A tryptophan sits on a strand of this target, a CBS domain-containing protein from Streptomyces, and offers its broad indole ring to a binder. Nearby lie a histidine, a loop methionine and a helix with small nonpolar side chains. The binder is a 124-residue nanobody, and a script chooses substitutions in it, each time starting from the best design so far, called the parent.

Target sequence: MTPVQTRSDHPSTPPTADPHVWADMTVEVALAVMHGARTARLIILDADGRRTGLVTRTQLTGFRASPAYTDRARLSELSPAQAAPRP

Starting nanobody: EVQLVESGGGLVRAGGSLRLSCAASLRVFTSPGATMGWFRQDPGKEREFVAAILLSVGLTSYPDSVKGRFTISKDNARNAVYLQMNNLKPEDTAVYYCAVVAKDSRDGVMKLYWGQGTQVTVSS

This is the structural model for those sequences.
């Protein structure tokens, strides 16, 4: 049995036990994931499975406090690639 | 390596229904953060999120395009999820892919696995 050799970790994509969520999932589901996994951070994936960011509980609770927030708001509204920050 | 097997695709008339199934060929560790979902892709278009479920508690997410028409559910005993698709429209035509994000028991790292896809065709 030959052990699997892994490449050295790349600084932008380190191995992690942090839960992953898709950007199209809601903020409410993401908070439920954090609660169940007892973690304060999640890795965000795009539809191709690429890691596009990291989100913290503080960022999510801050976003929940915004005037326009609804329980249908998606994580994609938080991503660094978000199309339109507020003026 | 985990293999995901999709089934239940096919040809259906607009307004009809299909039920997709996705079963993992190996046991997937279902920690509190594990999720399974469905994505779809038309030729020449980007892959689109369709549905996801948090396996530990069954919480779901859907885009507006399918909300109210599609329902994702899980079967813990079979290590599987289902996608009930009702009131199908021609624009739902695509290859549907199952996906899972779960911790790999060998190294404790969260990983993403994809199925090979099943065709859904909705005729007018």
């Amino acid at each position: 049995m030959t052990p699997v050799q892994t490449r050295s970790d790349h600084p932008s994509t380190p191995p992690t036990a942090d839960p992953h969520v898709w950007a199209d999932m809601t903020v409410e589901v993401a908070l439920a994931v954090m609660h169940g996994a007892r973690t304060a951070r999640l890795i965000i994936l795009d539809a191709d499975g690429r890691r596009t960011g990291l989100v913290t509980r503080t960022q999510l609770t801050g976003f929940r406090a915004s005037p326009a927030y609804t329980d249908r708001a998606r994580l994609s509204e938080l991503s660094p690639a978000q199309a339109a920050p507020r003026p | 390596e985990v293999q995901l097997v999709e089934s239940g695709g096919g040809l259906v008339r607009a307004g009809g229904s299909l039920r997709l199934s996705c079963a993992a060929s190996l046991r997937v560790f279902t920690s509190p953060g594990a999720t399974m979902g469905w994505f779809r892709q038309d030729p020449g278009k980007e892959r689109e999120f369709v549905a996801a479920i948090l396996l530990s508690v069954g919480l779901t997410s859907y885009p507006d395009s399918v909300k109210g028409r599609f329902t994702i559910s899980k079967d813990n005993a079979r290590n599987a999820v289902y996608l009930q698709m009702n009131n199908l429209k021609p624009e739902d035509t695509a290859v549907y892919y199952c996906a899972v994000v779960a911790k790999d028991s060998r190294d404790g790292v969260m990983k993403l696995y994809w199925g090979q896809g099943t065709q859904v065709t909705v005729s007018s």

Every structure and every effect on binding here is computed, not measured. Residues are numbered sequentially along each chain, with no antibody numbering scheme.

In the starting model, the nanobody's framework Phe39 and CDR3 residues Ala99 and Val101 meet that tryptophan, target Trp22. Binder Thr35, Ala52 and Ser61 gather around target Met25, binder Pro32 and Leu54 lean on the helix, and the later part of CDR3 follows the target loop from Pro15 to Pro19.

## Design 1: A52V+L54W

Computed for A52V+L54W: much weaker binding to the target. In the parent's CDR2, Ala52 rests against target Met25, and Leu54 against Ala32 and Val33 of the target helix. With both side chains enlarged, the model finds no reliable placement for the nanobody. Crowding is a plausible cause, though this pair cannot show which substitution is responsible. The parent stays.

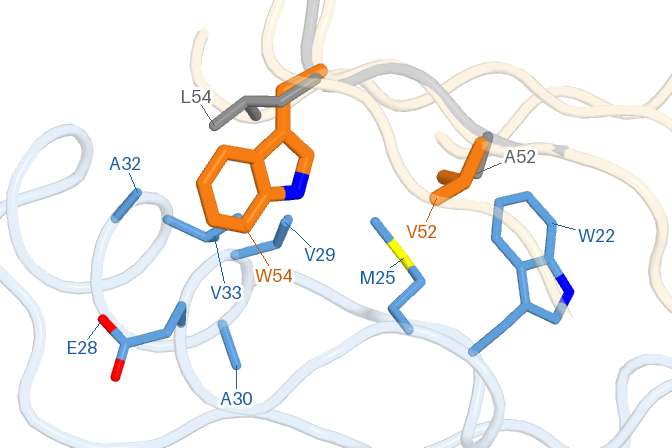
A52V+L54W laid onto the parent's pose near target Met25, Ala32 and Val33, with old side chains in gray, new ones in orange and target residues in blue. In every panel, a dashed line is a polar contact in that particular model; the description keeps to bonds found in a majority of the models.

## Design 2: T35Y+L112H

T35Y+L112H probably impairs binding, according to the prediction. Thr35 in CDR1 originally touches target Met25, while Leu112 in CDR3 lies against target Gly49. The variant has no dependable pose, so its new contacts are unknown. Tyrosine may be too bulky, or histidine may be a poor replacement for a nonpolar side chain. Neither is kept.

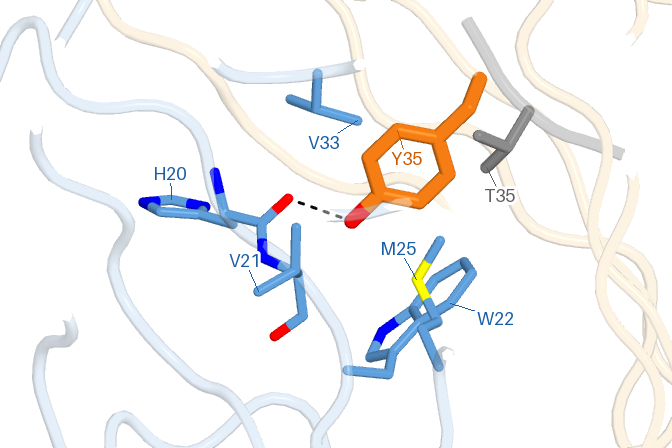
T35Y beside target His20, Trp22, Met25 and Val33.

## Design 3: A99M

The A99M substitution is predicted to reduce affinity for the target sharply. The parent's Ala99 puts a single methyl group against target Trp22, and with methionine there, no convincing complex emerges. The ring probably sits too close to the CDR3 backbone to admit a long side chain. Alanine stays.

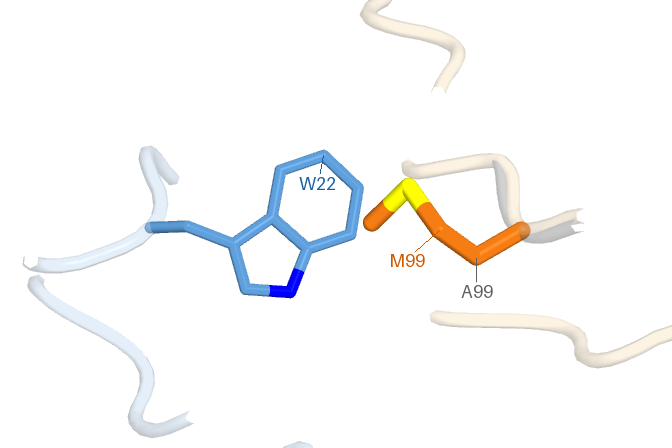
A99M laid onto the parent's pose next to target Trp22.

## Design 4: A99I

Binding-wise, the A99I variant is severely impaired in the model. Isoleucine is shorter than methionine but branches right beside the backbone, where alanine meets target Trp22. Again the pose is uncertain and the substitution is dropped. Extra hydrophobic surface seems of little use without room for it.

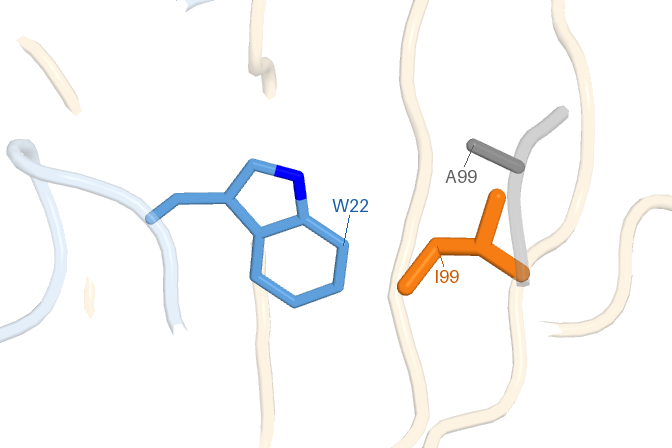
A99I and target Trp22.

## Design 5: P32M+A52L

For P32M+A52L, the computed result is far weaker binding. Pro32 in the parent's CDR1 lies on target Gly36 and Ala37, and binder Ala52 on target Met25. The variant cannot be placed with confidence. It gives up proline's backbone restraint and adds bulk at both positions, any of which could disturb the fit. The starting nanobody remains the parent.

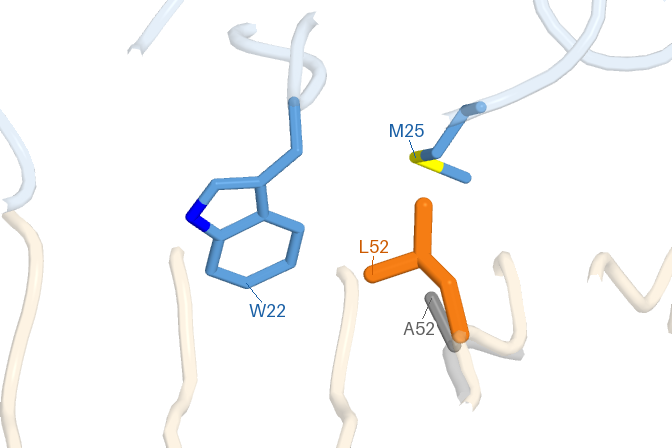
A52L laid onto the parent's pose beside target Trp22 and Met25.

## Design 6: V101I

V101I probably improves binding, the model suggests. Val101 in CDR3 touches target His20 and Trp22, and isoleucine keeps both while also reaching target Val21. Elsewhere, binder Ala52 picks up target Trp22, and binder Leu112 leaves target Gly49. One added carbon appears to fill spare room along the strand. V101I is carried forward into the new parent.

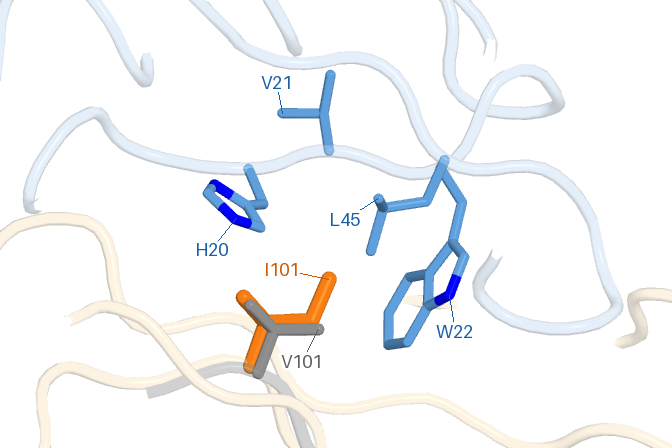
V101I among target His20, Val21, Trp22 and Leu45.

## Design 7: L54W

The L54W substitution is expected to reduce affinity greatly. Binder Leu54 fits against target Ala32 and Val33, whereas tryptophan leaves the nanobody without a well-defined pose. This time the substitution stands alone, so it is enough to do the damage. A rigid double ring probably cannot settle against the helix as leucine does, and leucine is retained.

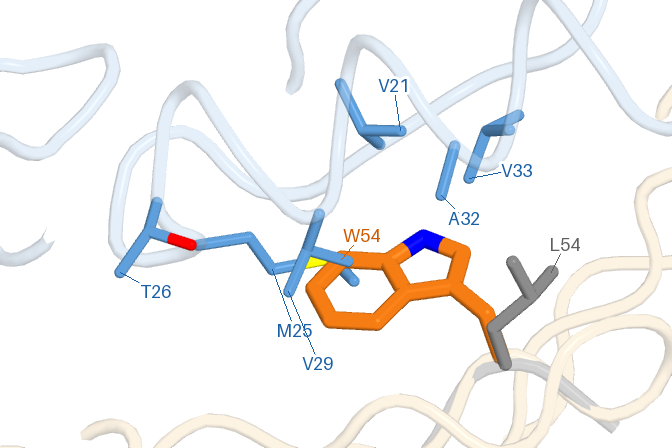
L54W laid onto the parent's pose near target Met25, Val29, Ala32 and Val33.

## Design 8: A52L+V109A

In terms of predicted binding, the A52L+V109A variant is impaired. Binder Leu52 keeps alanine's contacts with target Trp22 and Met25 and extends to target Val33. In CDR3, Ala109 loses the hold that valine had on target Pro15 and Thr16.

The pose also shifts. Binder Thr35 leaves target Met25, binder Phe49 trades target Asp24 for Val29, and binder Asp64 approaches the like charge of target Asp71. Leucine may be pushing the nanobody aside, but the shortened residue 109 could matter too. Both are discarded.

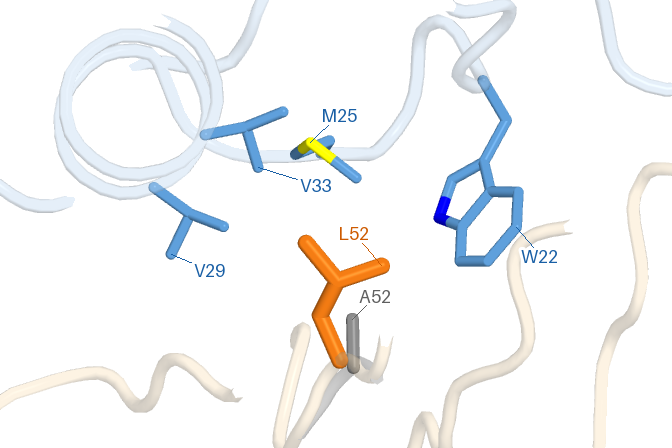
A52L near target Trp22, Met25, Val29 and Val33, with the parent laid onto the new pose.

## Design 9: I101F+M110F

Computed for I101F+M110F: much weaker binding. Binder Phe101 still meets target His20 and Trp22 but exchanges target Val21 for Leu45. Binder Phe110 keeps target Pro19 and His20, moves from target Ala17 to Asp18, and lacks methionine's backbone hydrogen bond to target Thr16. Two new rings may keep CDR3 from lying properly along the target, though their effects cannot be separated. The parent is unchanged.

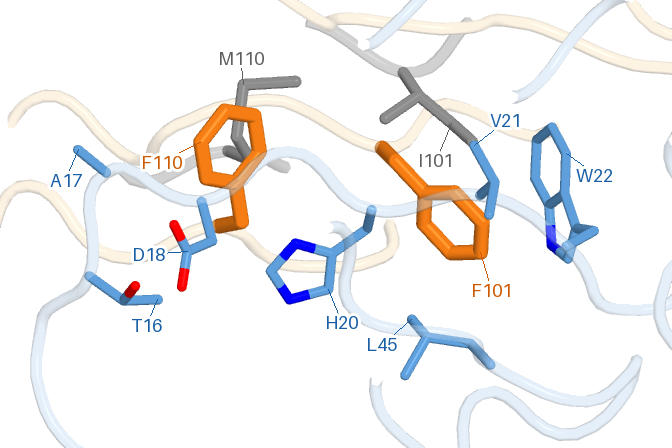
I101F+M110F with target Thr16, Asp18, His20, Trp22 and Leu45.

## Design 10: A52V

A52V probably impairs binding heavily, by the model's estimate. Valine touches the same target residues as alanine, Trp22 and Met25, and the differences turn up elsewhere. Binder Ser61 loses its contact with target Met25 and its hydrogen bond to the backbone of target Thr26. Binder Met110 swaps its backbone hydrogen bond with target Thr16 for one to His20.

A branch so near the backbone may act as a wedge. Leucine branches farther out and was part of a milder loss in design 8, so shape may count as well as size. Ala52 stays.

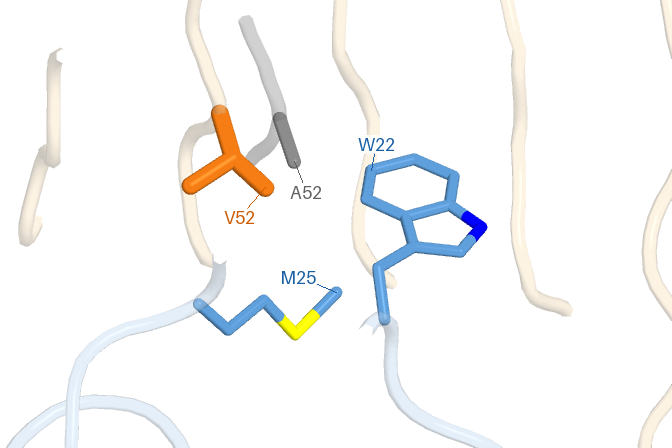
A52V against target Trp22 and Met25.

## Design 11: G33E+L112Y

The G33E+L112Y pair is roughly neutral with respect to predicted affinity. Gly33 in CDR1 only grazes target Val33, while glutamate reaches target Pro19. Binder Tyr112 retains leucine's contact with target Trp22, touches target Gly49, and forms hydrogen bonds to target Trp22 and the backbone of target Ala47.

The added contacts bring no clear benefit, perhaps because polar groups must give up water to make them. Neither substitution is adopted.

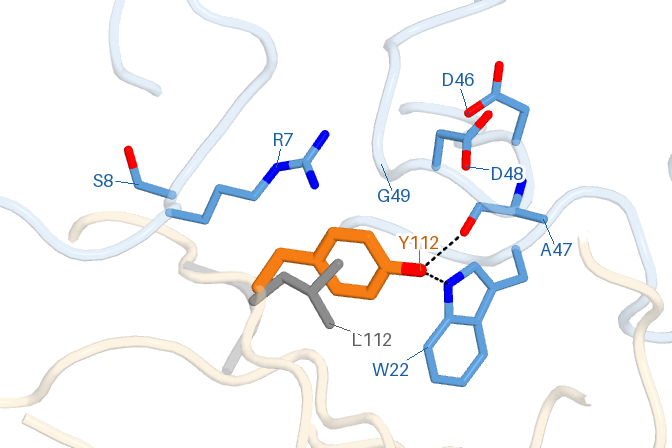
L112Y near target Trp22, Ala47 and Gly49.

## Design 12: P32K

Binding-wise, the P32K variant is predicted to be impaired. In this parent, binder Pro32 only brushes target Gly36 and Ala37, and lysine brushes just Gly36. Such light contacts explain little. Proline may matter more for holding CDR1 in shape, and it is kept.

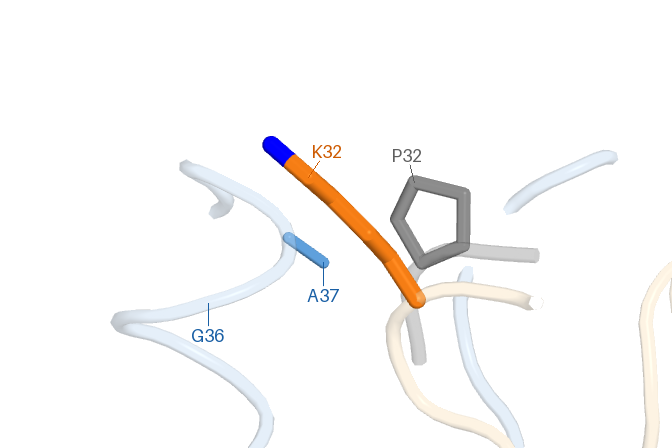
P32K beside target Gly36 and Ala37.

## Design 13: T60I

The computation for T60I gives weaker binding. Threonine and isoleucine at this CDR2 position both make only glancing contact with target Val29, so the contacts do not explain the loss. Thr60 remains.

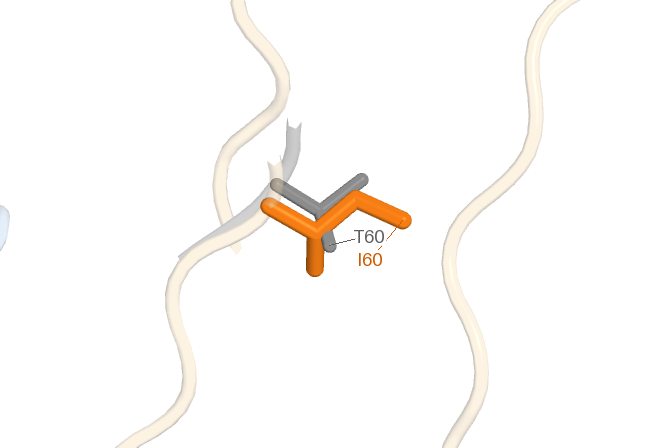
T60I, with no target residue close enough to be drawn.

## Design 14: A99L

A99L probably impairs binding severely, going by the prediction. Alanine's contact with target Trp22 again gives way to a complex with no trustworthy pose. Methionine, isoleucine and leucine differ in shape yet fare alike, which points to size as the problem at binder position 99. The parent keeps its alanine.

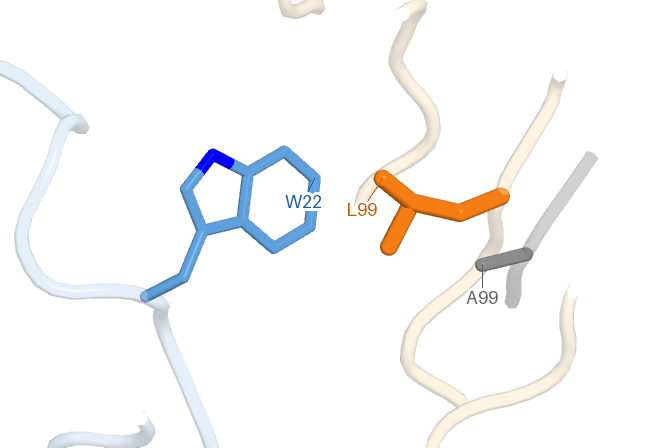
A99L facing target Trp22.

## Design 15: T35V

The T35V substitution enhances modelled affinity for the target. Both side chains sit in CDR1 against target Trp22 and Met25. Valine has nearly the same shape as threonine, with a methyl in place of the hydroxyl, so the gain likely comes from matching two nonpolar neighbors without adding bulk. T35V joins V101I in the parent.

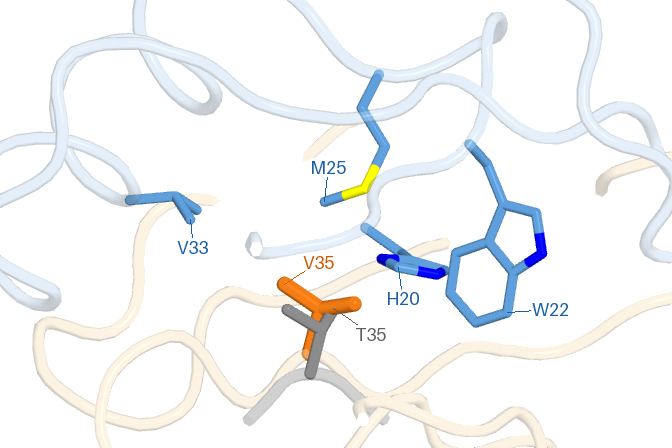
T35V with target His20, Trp22, Met25 and Val33.

## Design 16: G108S+V109G

As for predicted binding, the G108S+V109G variant is impaired. In the parent's CDR3, Gly108 skims target Ala17 and Val109 skims target Thr16. Afterward, binder Ser108 has no stable contact, binder Gly109 only grazes target Ala17, and binder Met110 loses its packing against that alanine. Moving a glycine changes where a loop bends easily, which may unsettle this stretch. Neither substitution is kept.

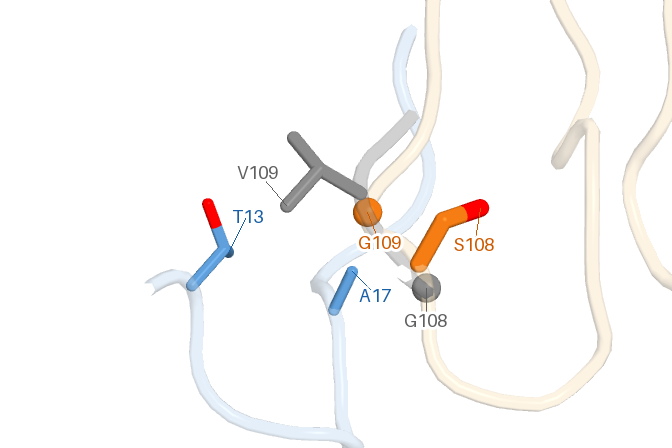
G108S+V109G near target Thr13 and Ala17, with the parent laid onto the new pose.

## Design 17: I101T+M110W

Computed for I101T+M110W: tighter binding to the target. Binder Thr101 gives up isoleucine's contact with target Val21, but stays against target His20 and Trp22 and adds a hydrogen bond to the histidine. Where binder Met110 touched target Ala17, Pro19 and His20, tryptophan spans target Asp18, Pro19 and Ala37, and its backbone forms a hydrogen bond with that of target Thr16.

The pose shifts, bringing binder Lys111 onto target Pro15 and binder Leu112 onto target Thr13, while binder Ala52 parts from target Trp22. A polar partner for the histidine and a ring bridging loop and helix are both plausible benefits, but neither is tested alone. The pair is carried forward.

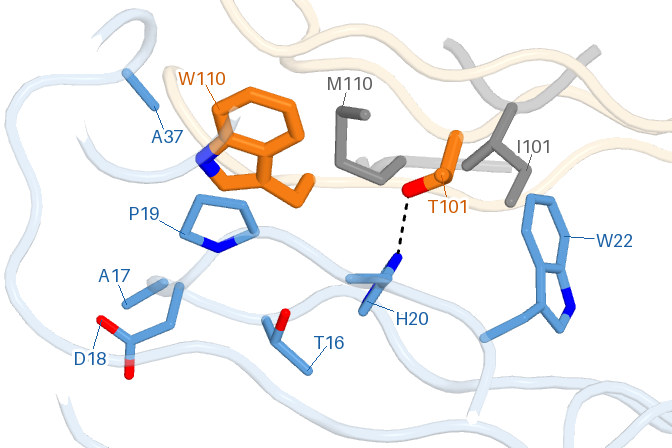
I101T+M110W among target Thr16, Asp18, Pro19, His20, Trp22 and Ala37.

## Design 18: G37D+L54V

G37D+L54V probably impairs binding greatly, the model indicates. Gly37 in CDR1 scarcely reaches target Trp22, whereas aspartate presses against it and forms a hydrogen bond. Binder Trp114 also gains contact with that ring, but binder Val35 and Ala99 lose theirs. In CDR2, Val54 keeps target Ala32 and no longer reaches target Val33.

A charge beside the indole may disrupt the nonpolar packing, and the shorter valine may loosen the grip on the helix. The blame cannot be divided, and the parent stands.

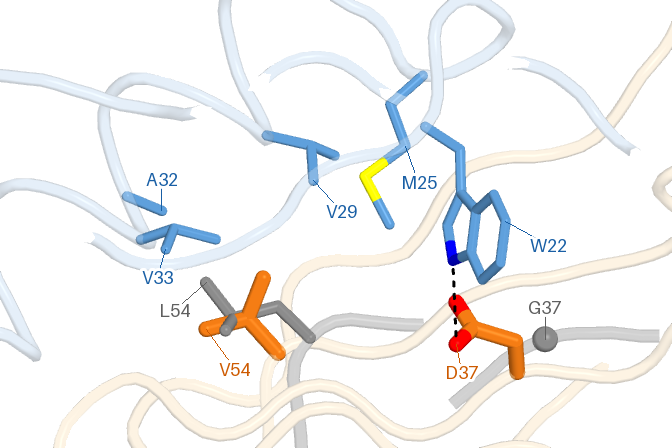
G37D+L54V with target Trp22, Met25, Val29, Ala32 and Val33.

## What this target wants

The best design overall is design 17, which carries T35V+V101T+M110W relative to the start and is predicted to bind far better, with a confidently modelled interface.

Final nanobody: EVQLVESGGGLVRAGGSLRLSCAASLRVFTSPGAVMGWFRQDPGKEREFVAAILLSVGLTSYPDSVKGRFTISKDNARNAVYLQMNNLKPEDTAVYYCAVTAKDSRDGVWKLYWGQGTQVTVSS

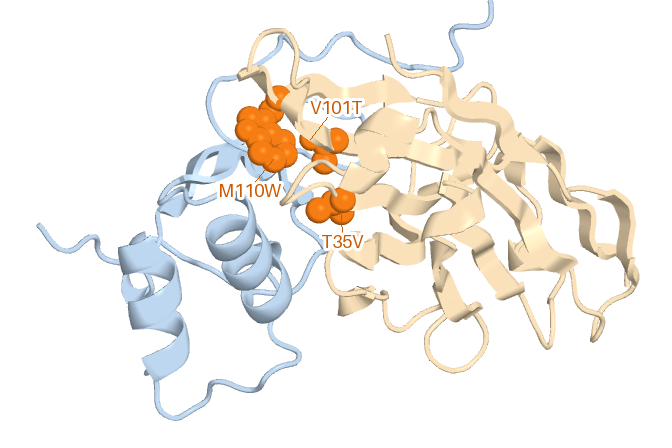
The whole final complex, with the target in pale blue, the binder in pale orange and the side chains that differ from the start as orange spheres.

The predictions favor a compact, nonpolar surface around target Trp22 and Met25. Binder Val35 touches both, Phe39 and Ala99 meet the tryptophan, and Ala52 and Ser61 meet the methionine, with the serine also hydrogen bonding to the backbone of target Thr26. Valine is preferred to threonine at binder position 35, and alanine to everything tried at 52 and 99. Against the target helix, binder Pro32 and Leu54 are best left as they are.

CDR3 allows more change. At position 101, beside target His20, isoleucine is favored over valine, and threonine paired with Trp110 does better still. That pair supplies a hydrogen bond to the histidine, a backbone bond to target Thr16 and a broad ring against target Pro19.

The predictions argue against larger side chains at binder positions 52 and 99, tryptophan at 54, lysine at 32 and isoleucine at 60. They also disfavor phenylalanines at 101 and 110 together, Tyr35 with His112, Asp37 with Val54, and both pairs that trim Val109. Added contacts alone are a poor guide here: the modelled gains come from side chains that suit the space and polarity of their own patch of the target.